# Reshaping a minibinder against LeuO

The target was the HTH-type transcriptional regulator LeuO from Pseudomonas.

Target sequence: MKRNDLRSIDLNLLVVFEALIQERNVTRAASRLSMGQPAVSGALRRLRALFNDPLFKRTGREMKPTPRAISVAQTLGPALDSVCNAIANAQD

Starting binder, 85 residues: SSSAELVVKELEKIAEQLEKNPGNPDVAIIVFLLLQELQREAEEAKKSGGSSEKDSNIARTFSDPAVQEAIQRLIDKAAEALEKS

Predicted starting complex, target first:
Amino acid sequence: MKRNDLRSIDLNLLVVFEALIQERNVTRAASRLSMGQPAVSGALRRLRALFNDPLFKRTGREMKPTPRAISVAQTLGPALDSVCNAIANAQD
Amino acid sequence: SSSAELVVKELEKIAEQLEKNPGNPDVAIIVFLLLQELQREAEEAKKSGGSSEKDSNIARTFSDPAVQEAIQRLIDKAAEALEKS
């Protein structure tokens, strides 16, 4: 099961965060997720409120993750894998 | 059931994230959100349980008392971590 198969909008915020970490670019993250750029920007706004941190700062053309964003990313991958696996096991 | 046992094992892996990072509010926030969404997905599967075999299996597995107890303990643990931060 892929992360994009989950049926939650709040879970989609975390998937958007993961895409932004990987792509470091809103346009590329939006393309990867088949989302519009306004939707990704809206998700980022919600993520910033959730973690009370900018998470990414634009420096010229670059989008650099903050130290807090890097820390969140290190935890998110394994936790999201476990959720996806739980759903997959439950489907059987 | 074996499906319920496998789901409990995955929830235990999530609990390890909380235990590895005591007092880290970001970890607790992630875990709490994922568990809340997992509960919502299970409830949605219950509503549409006759629509697909996958949804029926999800609904049945997540109704198992062992799974529900594991989910509740993890929700409580994440909430405690947020209160401490």
């Amino acid at each position: 099961m892929k992360r994009n198969d989950l049926r939650s909008i709040d879970l989609n915020l975390l998937v958007v965060f993961e895409a932004l970490i990987q792509e470091r670019n809103v346009t590329r993250a939006a393309s990867r997720l088949s989302m519009g750029q306004p939707a990704v920007s809206g998700a980022l706004r919600r993520l910033r409120a959730l973690f009370n941190d900018p998470l990414f700062k634009r420096t010229g053309r670059e989008m650099k993750p903050t130290p807090r964003a890097i820390s969140v990313a290190q935890t998110l991958g394994p936790a999201l894998d476990s959720v996806c696996n739980a759903i997959a096991n439950a489907q059987d | 059931s074996s499906s319920a046992e496998l789901v409990v094992k995955e929830l235990e892996k999530i609990a390890e994230q909380l235990e590895k990072n005591p007092g880290n509010p970001d970890v607790a926030i992630i875990v709490f959100l994922l568990l809340q969404e997992l509960q919502r997905e299970a409830e949605e599967a219950k509503k549409s349980g006759g629509s697909s075999e996958k949804d029926s299996n999800i609904a049945r597995t997540f109704s198992d008392p062992a799974v529900q107890e594991a989910i509740q303990r993890l929700i409580d643990k994440a909430a405690e971590a947020l209160e401490k931060s």

All structures and binding outcomes here were computed, not measured.

## 1. D26L, L38Y

In the starting binder, our first template, D26 formed a salt bridge with target R68 and touched F51 and V72, while L38 met target V83 and I87. Together, D26L and L38Y were predicted to make binding far worse. The mutant had no reliable placement on the target. Lost charge pairing or tyrosine's bulk could have been responsible.

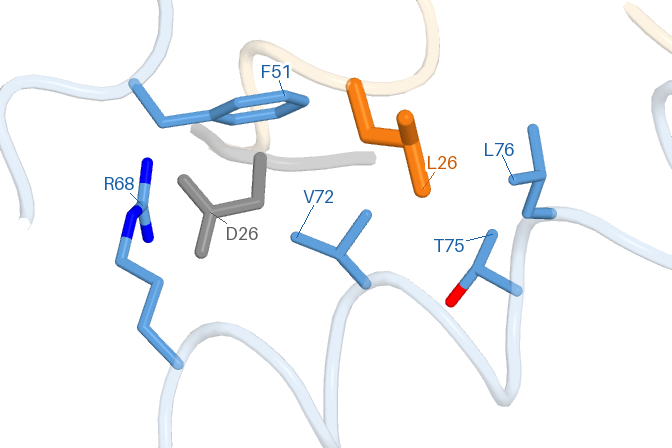
D26L near target F51, R68 and V72, with the old side chain gray, the new one orange and target residues blue. Dashes in these pictures mark polar contacts in a single prediction; the text goes by what most predictions agree on, which may be fewer bonds.

## 2. L34I, E37V, A45Y, N57H

Binder L34 lay against target L14, A79, L80 and V83, and E37 against D10 and L11. A45 grazed target R7, while N57 hydrogen-bonded to the target's Q91 backbone. The mutant was predicted to be much the weaker binder. Its position was uncertain, though isoleucine and valine, which branch near the backbone, may have fitted poorly.

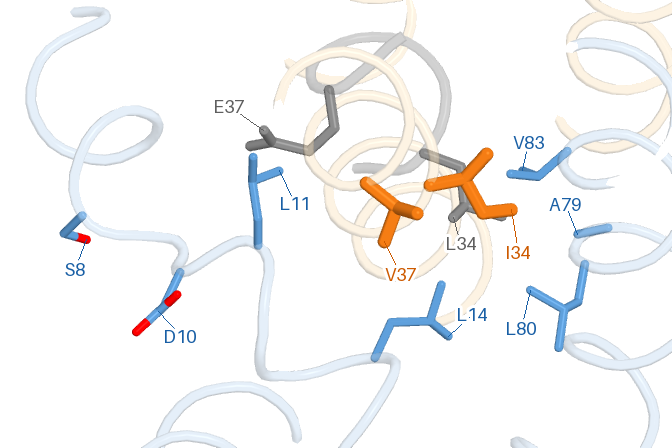
L34I and E37V near target D10, L11, L14 and V83.

## 3. V7I, N24Q, I29L, D55N

Binder V7 touched target A86, N89 and A90, and I29 met L50 and F51. N24 skimmed target S71, and D55 paired with target R7. These substitutions were computed to be strongly destabilizing for binding. No dependable complex emerged to show why, and none of these mild-looking changes could be singled out.

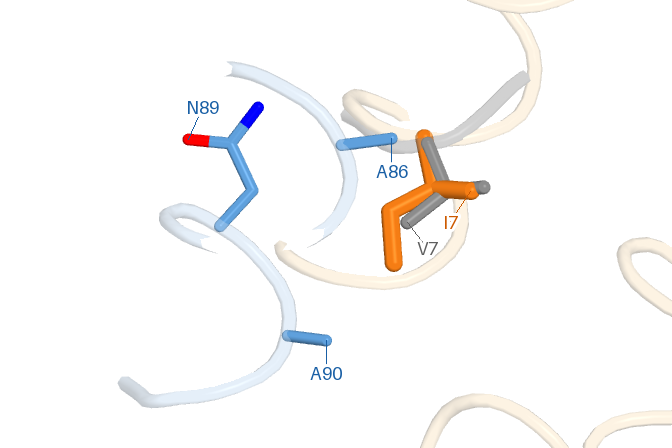
V7I near target A86, N89 and A90.

## 4. E10D, D26L

Binder E10 rested on target N85 and A86, and D26 supplied the salt bridge to target R68. Predicted binding after E10D and D26L was worse than the template's.

The shorter aspartate added hydrogen bonds to target N89 and the A86 backbone. Leucine kept position 26's neighbors but could not pair with arginine, and binder I29 lost target F51. Those losses may have outweighed the new bonds.

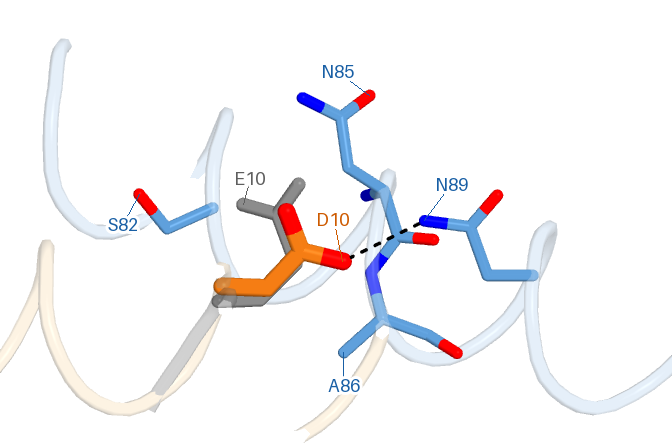
E10D near target N85, A86 and N89.

## 5. L38A, K54F, D55E, F62Y

Binder L38 and F62 shared target I87, also touching V83 and A90 respectively. K54 met target Q91, and D55 paired with target R7. Following these substitutions, the modelled complex was far less stable. Its geometry was unreliable, but shrinking the leucine and adding a hydroxyl to the phenylalanine could both have spoiled a nonpolar patch.

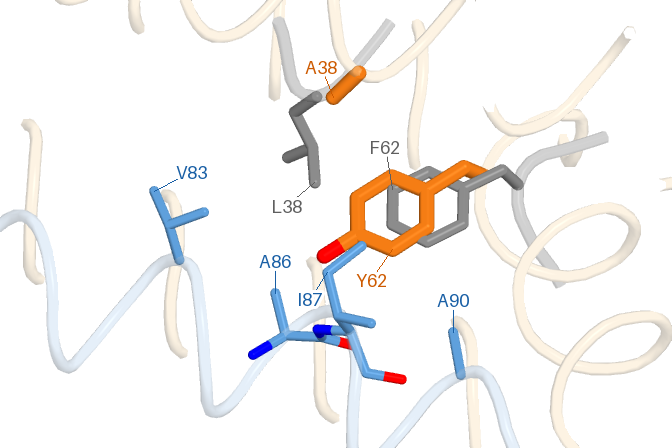
F62Y and L38A near target V83, I87 and A90, with the mutant overlaid on the template's pose.

## 6. E37N, A45E

Binder E37 sat beside target L11 and the like-charged D10, while A45 only brushed target R7. For this mutant, predicted association was heavily disfavored relative to the template. No trustworthy arrangement was found. Removing the charge clash was apparently not enough, at least alongside A45E.

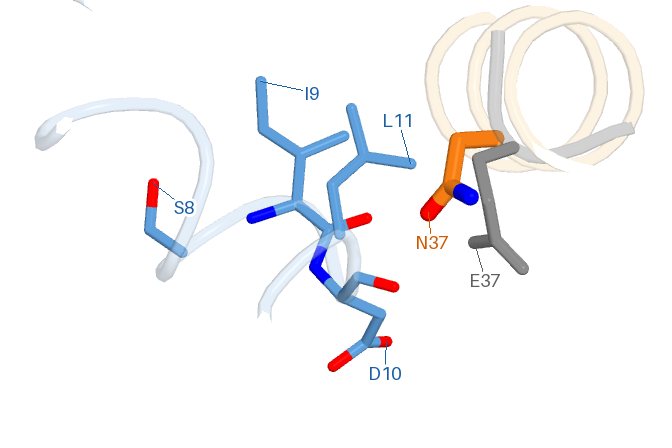
E37N near target S8, D10 and L11.

## 7. L6K, E37G

Binder L6 touched target N89, and E37 still faced the negative charge of target D10. L6K and E37G were predicted to improve binding, and this mutant became the template.

K6 kept the N89 contact, while G37 only grazed target S8, D10 and L11. Binder S3 and E41 gained hydrogen bonds to the target backbone at N89 and S8 respectively. Binder Q17 reached target T75, though I30 lost target L76. Glycine may have relieved both repulsion and crowding, which would fit the poor results with valine and asparagine, but L6K could have contributed too.

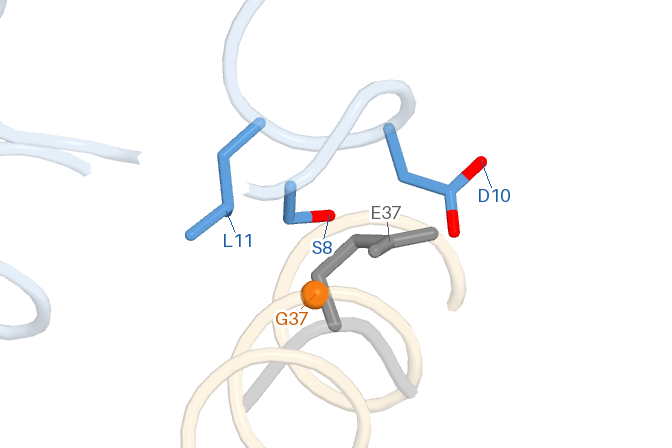
E37G near target S8, D10 and L11.

## 8. E10L, N21F

Binder E10 lay along target N85 and A86, and N21, in a loop, just reached target T75. The mutant was expected to bind much more weakly than the new template. It had no clear docking position, leaving only the guess that greasy side chains suited these partly polar surroundings poorly.

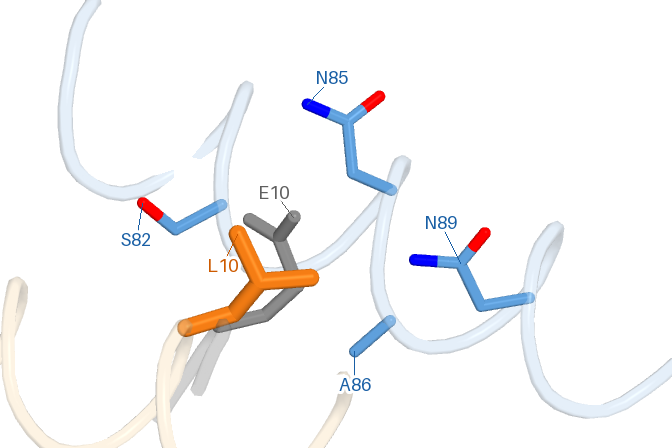
E10L near target S82, N85, A86 and N89.

## 9. E10S, N57W

Besides E10's contacts with target N85 and A86, this mutant concerned binder N57, which hydrogen-bonded to the target backbone at Q91 and D92. The computed verdict on E10S with N57W was sharply destabilizing. The complex could not be modelled with confidence. Serine has less reach than glutamate, and tryptophan is a bulky substitute for a small amide, so either might have hurt.

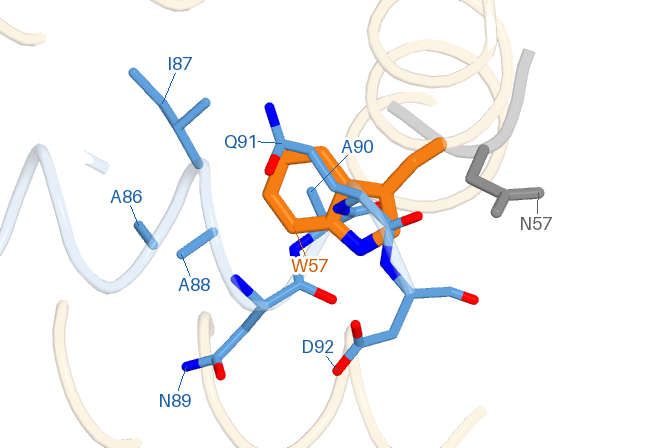
N57W near target A90, Q91 and D92, with the mutant overlaid on the template's pose.

## 10. L34W, E41Y, A45Q, N57Q

Binder L34 met target L14, A79 and V83. E41 formed a salt bridge with target R7 and hydrogen bonds to the R7 and S8 backbone. A45 skimmed target R7, and N57 held the target's tail. Predicted binding fell far below the template's. No convincing placement remained, perhaps because the large rings crowded the interface.

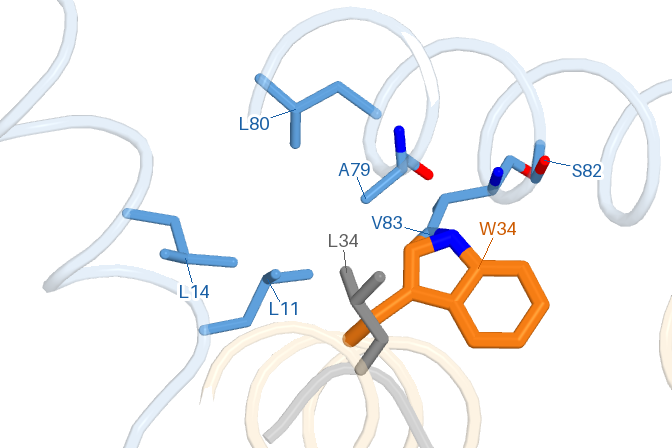
L34W near target L14, A79, L80 and V83.

## 11. E10K, I14M, D26S, I30L

Binder E10 and I14 lined the target helix carrying S82, N85 and A86. D26 paired with target R68, and I30 touched target F51, V72 and T75. After these substitutions, the complex was predicted to be much less stable. Its structure was uncertain, although serine, like leucine earlier, could not have supplied position 26's salt bridge.

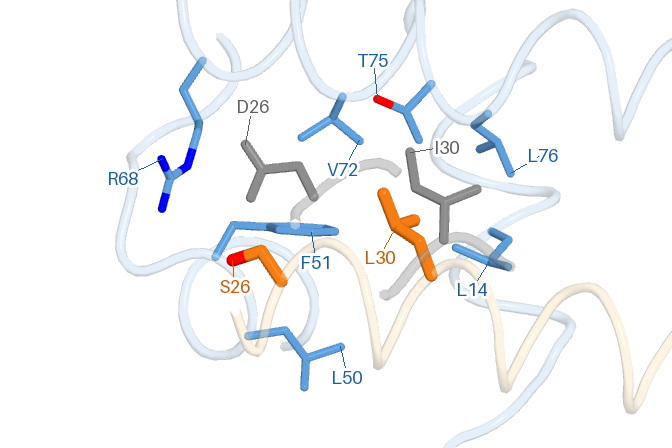
I30L and D26S near target F51, R68, V72 and T75.

## 12. L34F, E44Y

Binder L34 nestled among target L14, A79 and V83, while E44 made only glancing contact with target R7. With L34F and E44Y, computed association was strongly disfavored.

F34 additionally reached target L11, L76 and L80, but Y44 found no lasting partner. Binder I30 lost target V72, and D55 lost its salt bridge to target R7. The ring may have gained contacts by displacing its neighbors, though its effect was not isolated.

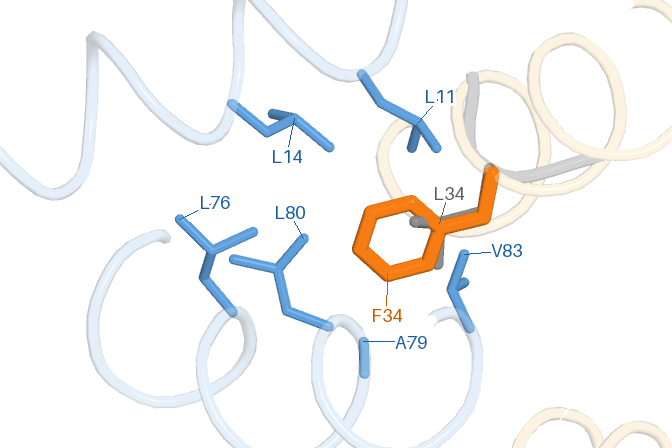
L34F among target L11, L14, L76, A79, L80 and V83.

## 13. E41K, N57E

Binder E41 touched target L6, L11 and I87 besides bonding to R7 and S8, and N57 bonded to the backbone of target Q91 and D92. E41K and N57E were predicted to make binding worse.

K41 kept only target I87, E57 lost the hydrogen bonds, and binder D55 lost its salt bridge. Charge offered a plausible reason, since lysine is positive like target R7 and glutamate negative like target D92.

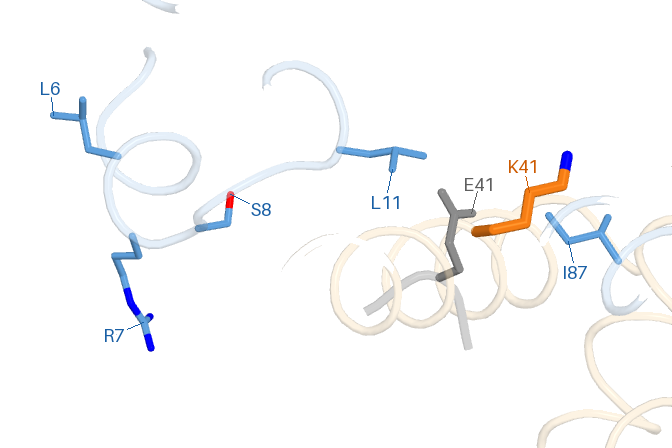
E41K near target R7, S8, L11 and I87.

## 14. I29L, I58M

Binder I29 leaned on target L50 and F51. I58 touched target A90 and Q91, with a backbone-to-backbone hydrogen bond to A90. The mutant was predicted to be the stronger binder and became the template.

L29 kept the same partners, while M58 preserved the backbone bond and reached target I87. Binder L34 regained target L80, and L38 lost target V83. Flexible methionine may have fitted better, though the credit could not be divided. I29L had also been in mutant 3, a reminder that a group's result says little about each member.

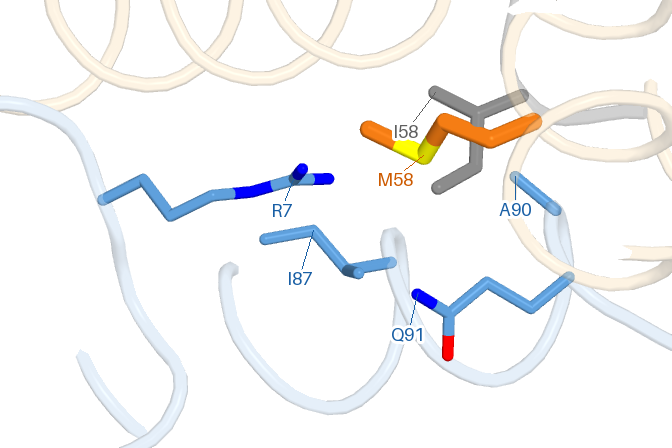
I58M near target I87, A90 and Q91.

## 15. Q17I, V27A, L33I, E41I

Binder Q17 and V27 both touched target T75, L33 met target L14, and E41 kept its polar network with target R7 and S8. These substitutions were computed to stabilize binding, and all were carried into the template.

I17 settled on target P78 and A79, I33 spanned target D10, L14 and L50, and A27 only brushed target T75. Binder I30 regained target L76, E10 reached target S82, and M58 traded target I87 for A90. I41 merely grazed target L11 and I87, and the salt bridges to R7 disappeared, as did binder T61's hydrogen bond to target A90. Better nonpolar packing probably outweighed those losses, so E41's network was not essential here.

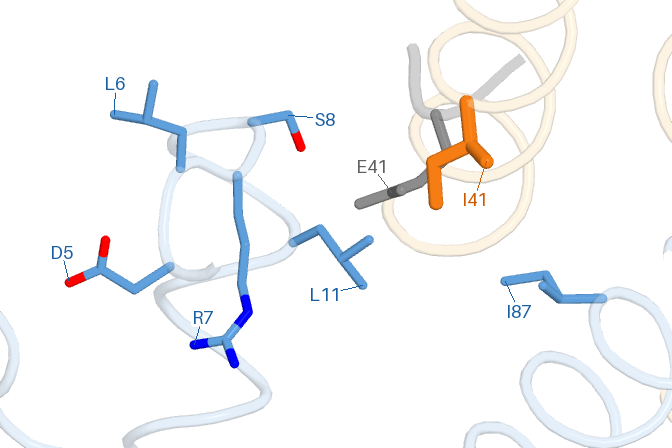
E41I near target R7, S8, L11 and I87.

## 16. I17F, I33L

Binder I17 covered target P78 and A79, and I33 touched target D10, L14 and L50. Predicted binding after I17F and I33L was far worse than the template's.

L33 kept the same partners, and binder T61 recovered its hydrogen bond, but F17 left target P78 and A79 for T75. That shift made the ring the likelier culprit, although the contacts hardly explained so large a drop.

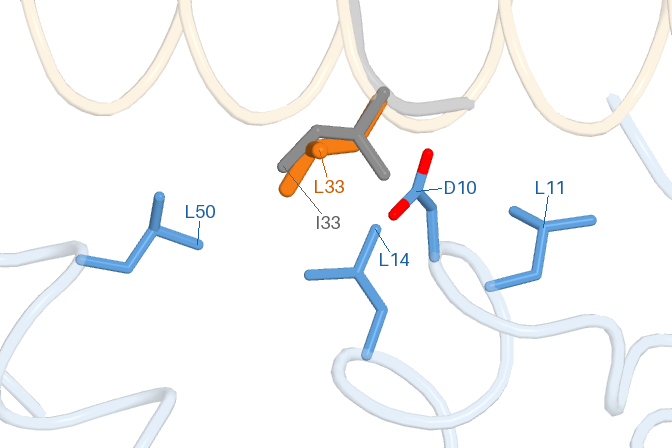
I33L near target D10, L14 and L50.

## 17. V7L, A27L, L38I, M58N

Binder V7 met target A86, N89 and A90, and A27 skimmed target T75. L38 touched target I87, and M58 lay against target A90 and Q91. Following these substitutions, the modelled complex was far less stable. With no credible binding position to inspect, crowding at 7 or 27 and lost nonpolar surface at 58 remained guesses.

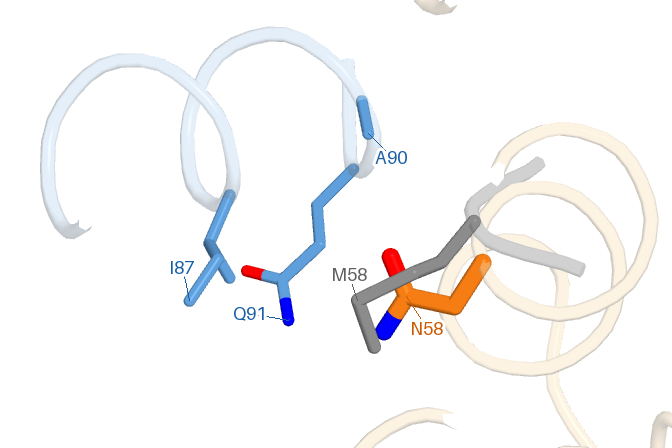
M58N near target I87, A90 and Q91.

## 18. S3A, E16A, P25A, D55L

Binder S3 hydrogen-bonded to the backbone of target N89, while E16, P25 and D55 had no persistent target contacts. Predicted association was about on par with the template, which was retained. A3 lost the hydrogen bond and only grazed N89, and the other positions still had no steady partners. That bond probably contributed little.

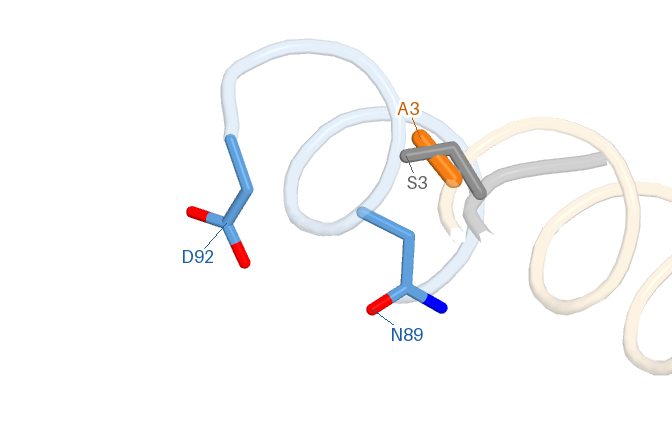
S3A near target N89 and D92.

## The best design

Mutant 15 was the best overall, with a confidently modelled interface and far better predicted binding than the start. It carried L6K, Q17I, V27A, I29L, L33I, E37G, E41I and I58M.

Final sequence: SSSAEKVVKELEKIAEILEKNPGNPDAALIVFILLQGLQRIAEEAKKSGGSSEKDSNMARTFSDPAVQEAIQRLIDKAAEALEKS

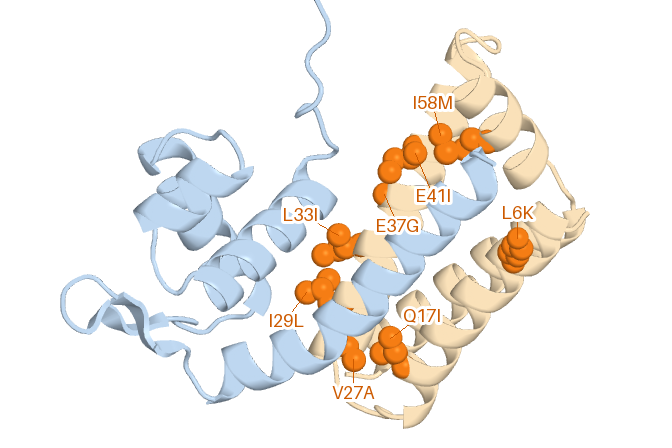
The whole final complex, with the target pale blue, the binder pale orange and side chains that differ from the start as orange spheres.

## What this target wants

The predictions favored aliphatic side chains along the binder's second helix. L29, I30, I33 and L34 covered the target surface formed by L14, L50, F51, V72, L76, A79, L80 and V83, with L38 on target I87. At one end, they favored keeping binder D26 paired with target R68. Opposite target D10, glycine at 37 was the preferred residue among those tried.

On the first helix, the favored design placed V7, E10, I14 and I17 along the target stretch from P78 to A90. On the third, N57's amide and M58's backbone hydrogen-bonded to the target's tail, with T61 and F62 against target A90.

The predictions argued against new aromatic rings at binder positions 17, 34, 38, 41 and 57, against replacing E10 or D26, and against charges that match a nearby target residue. Because substitutions always came in groups, each of these preferences remains an inference.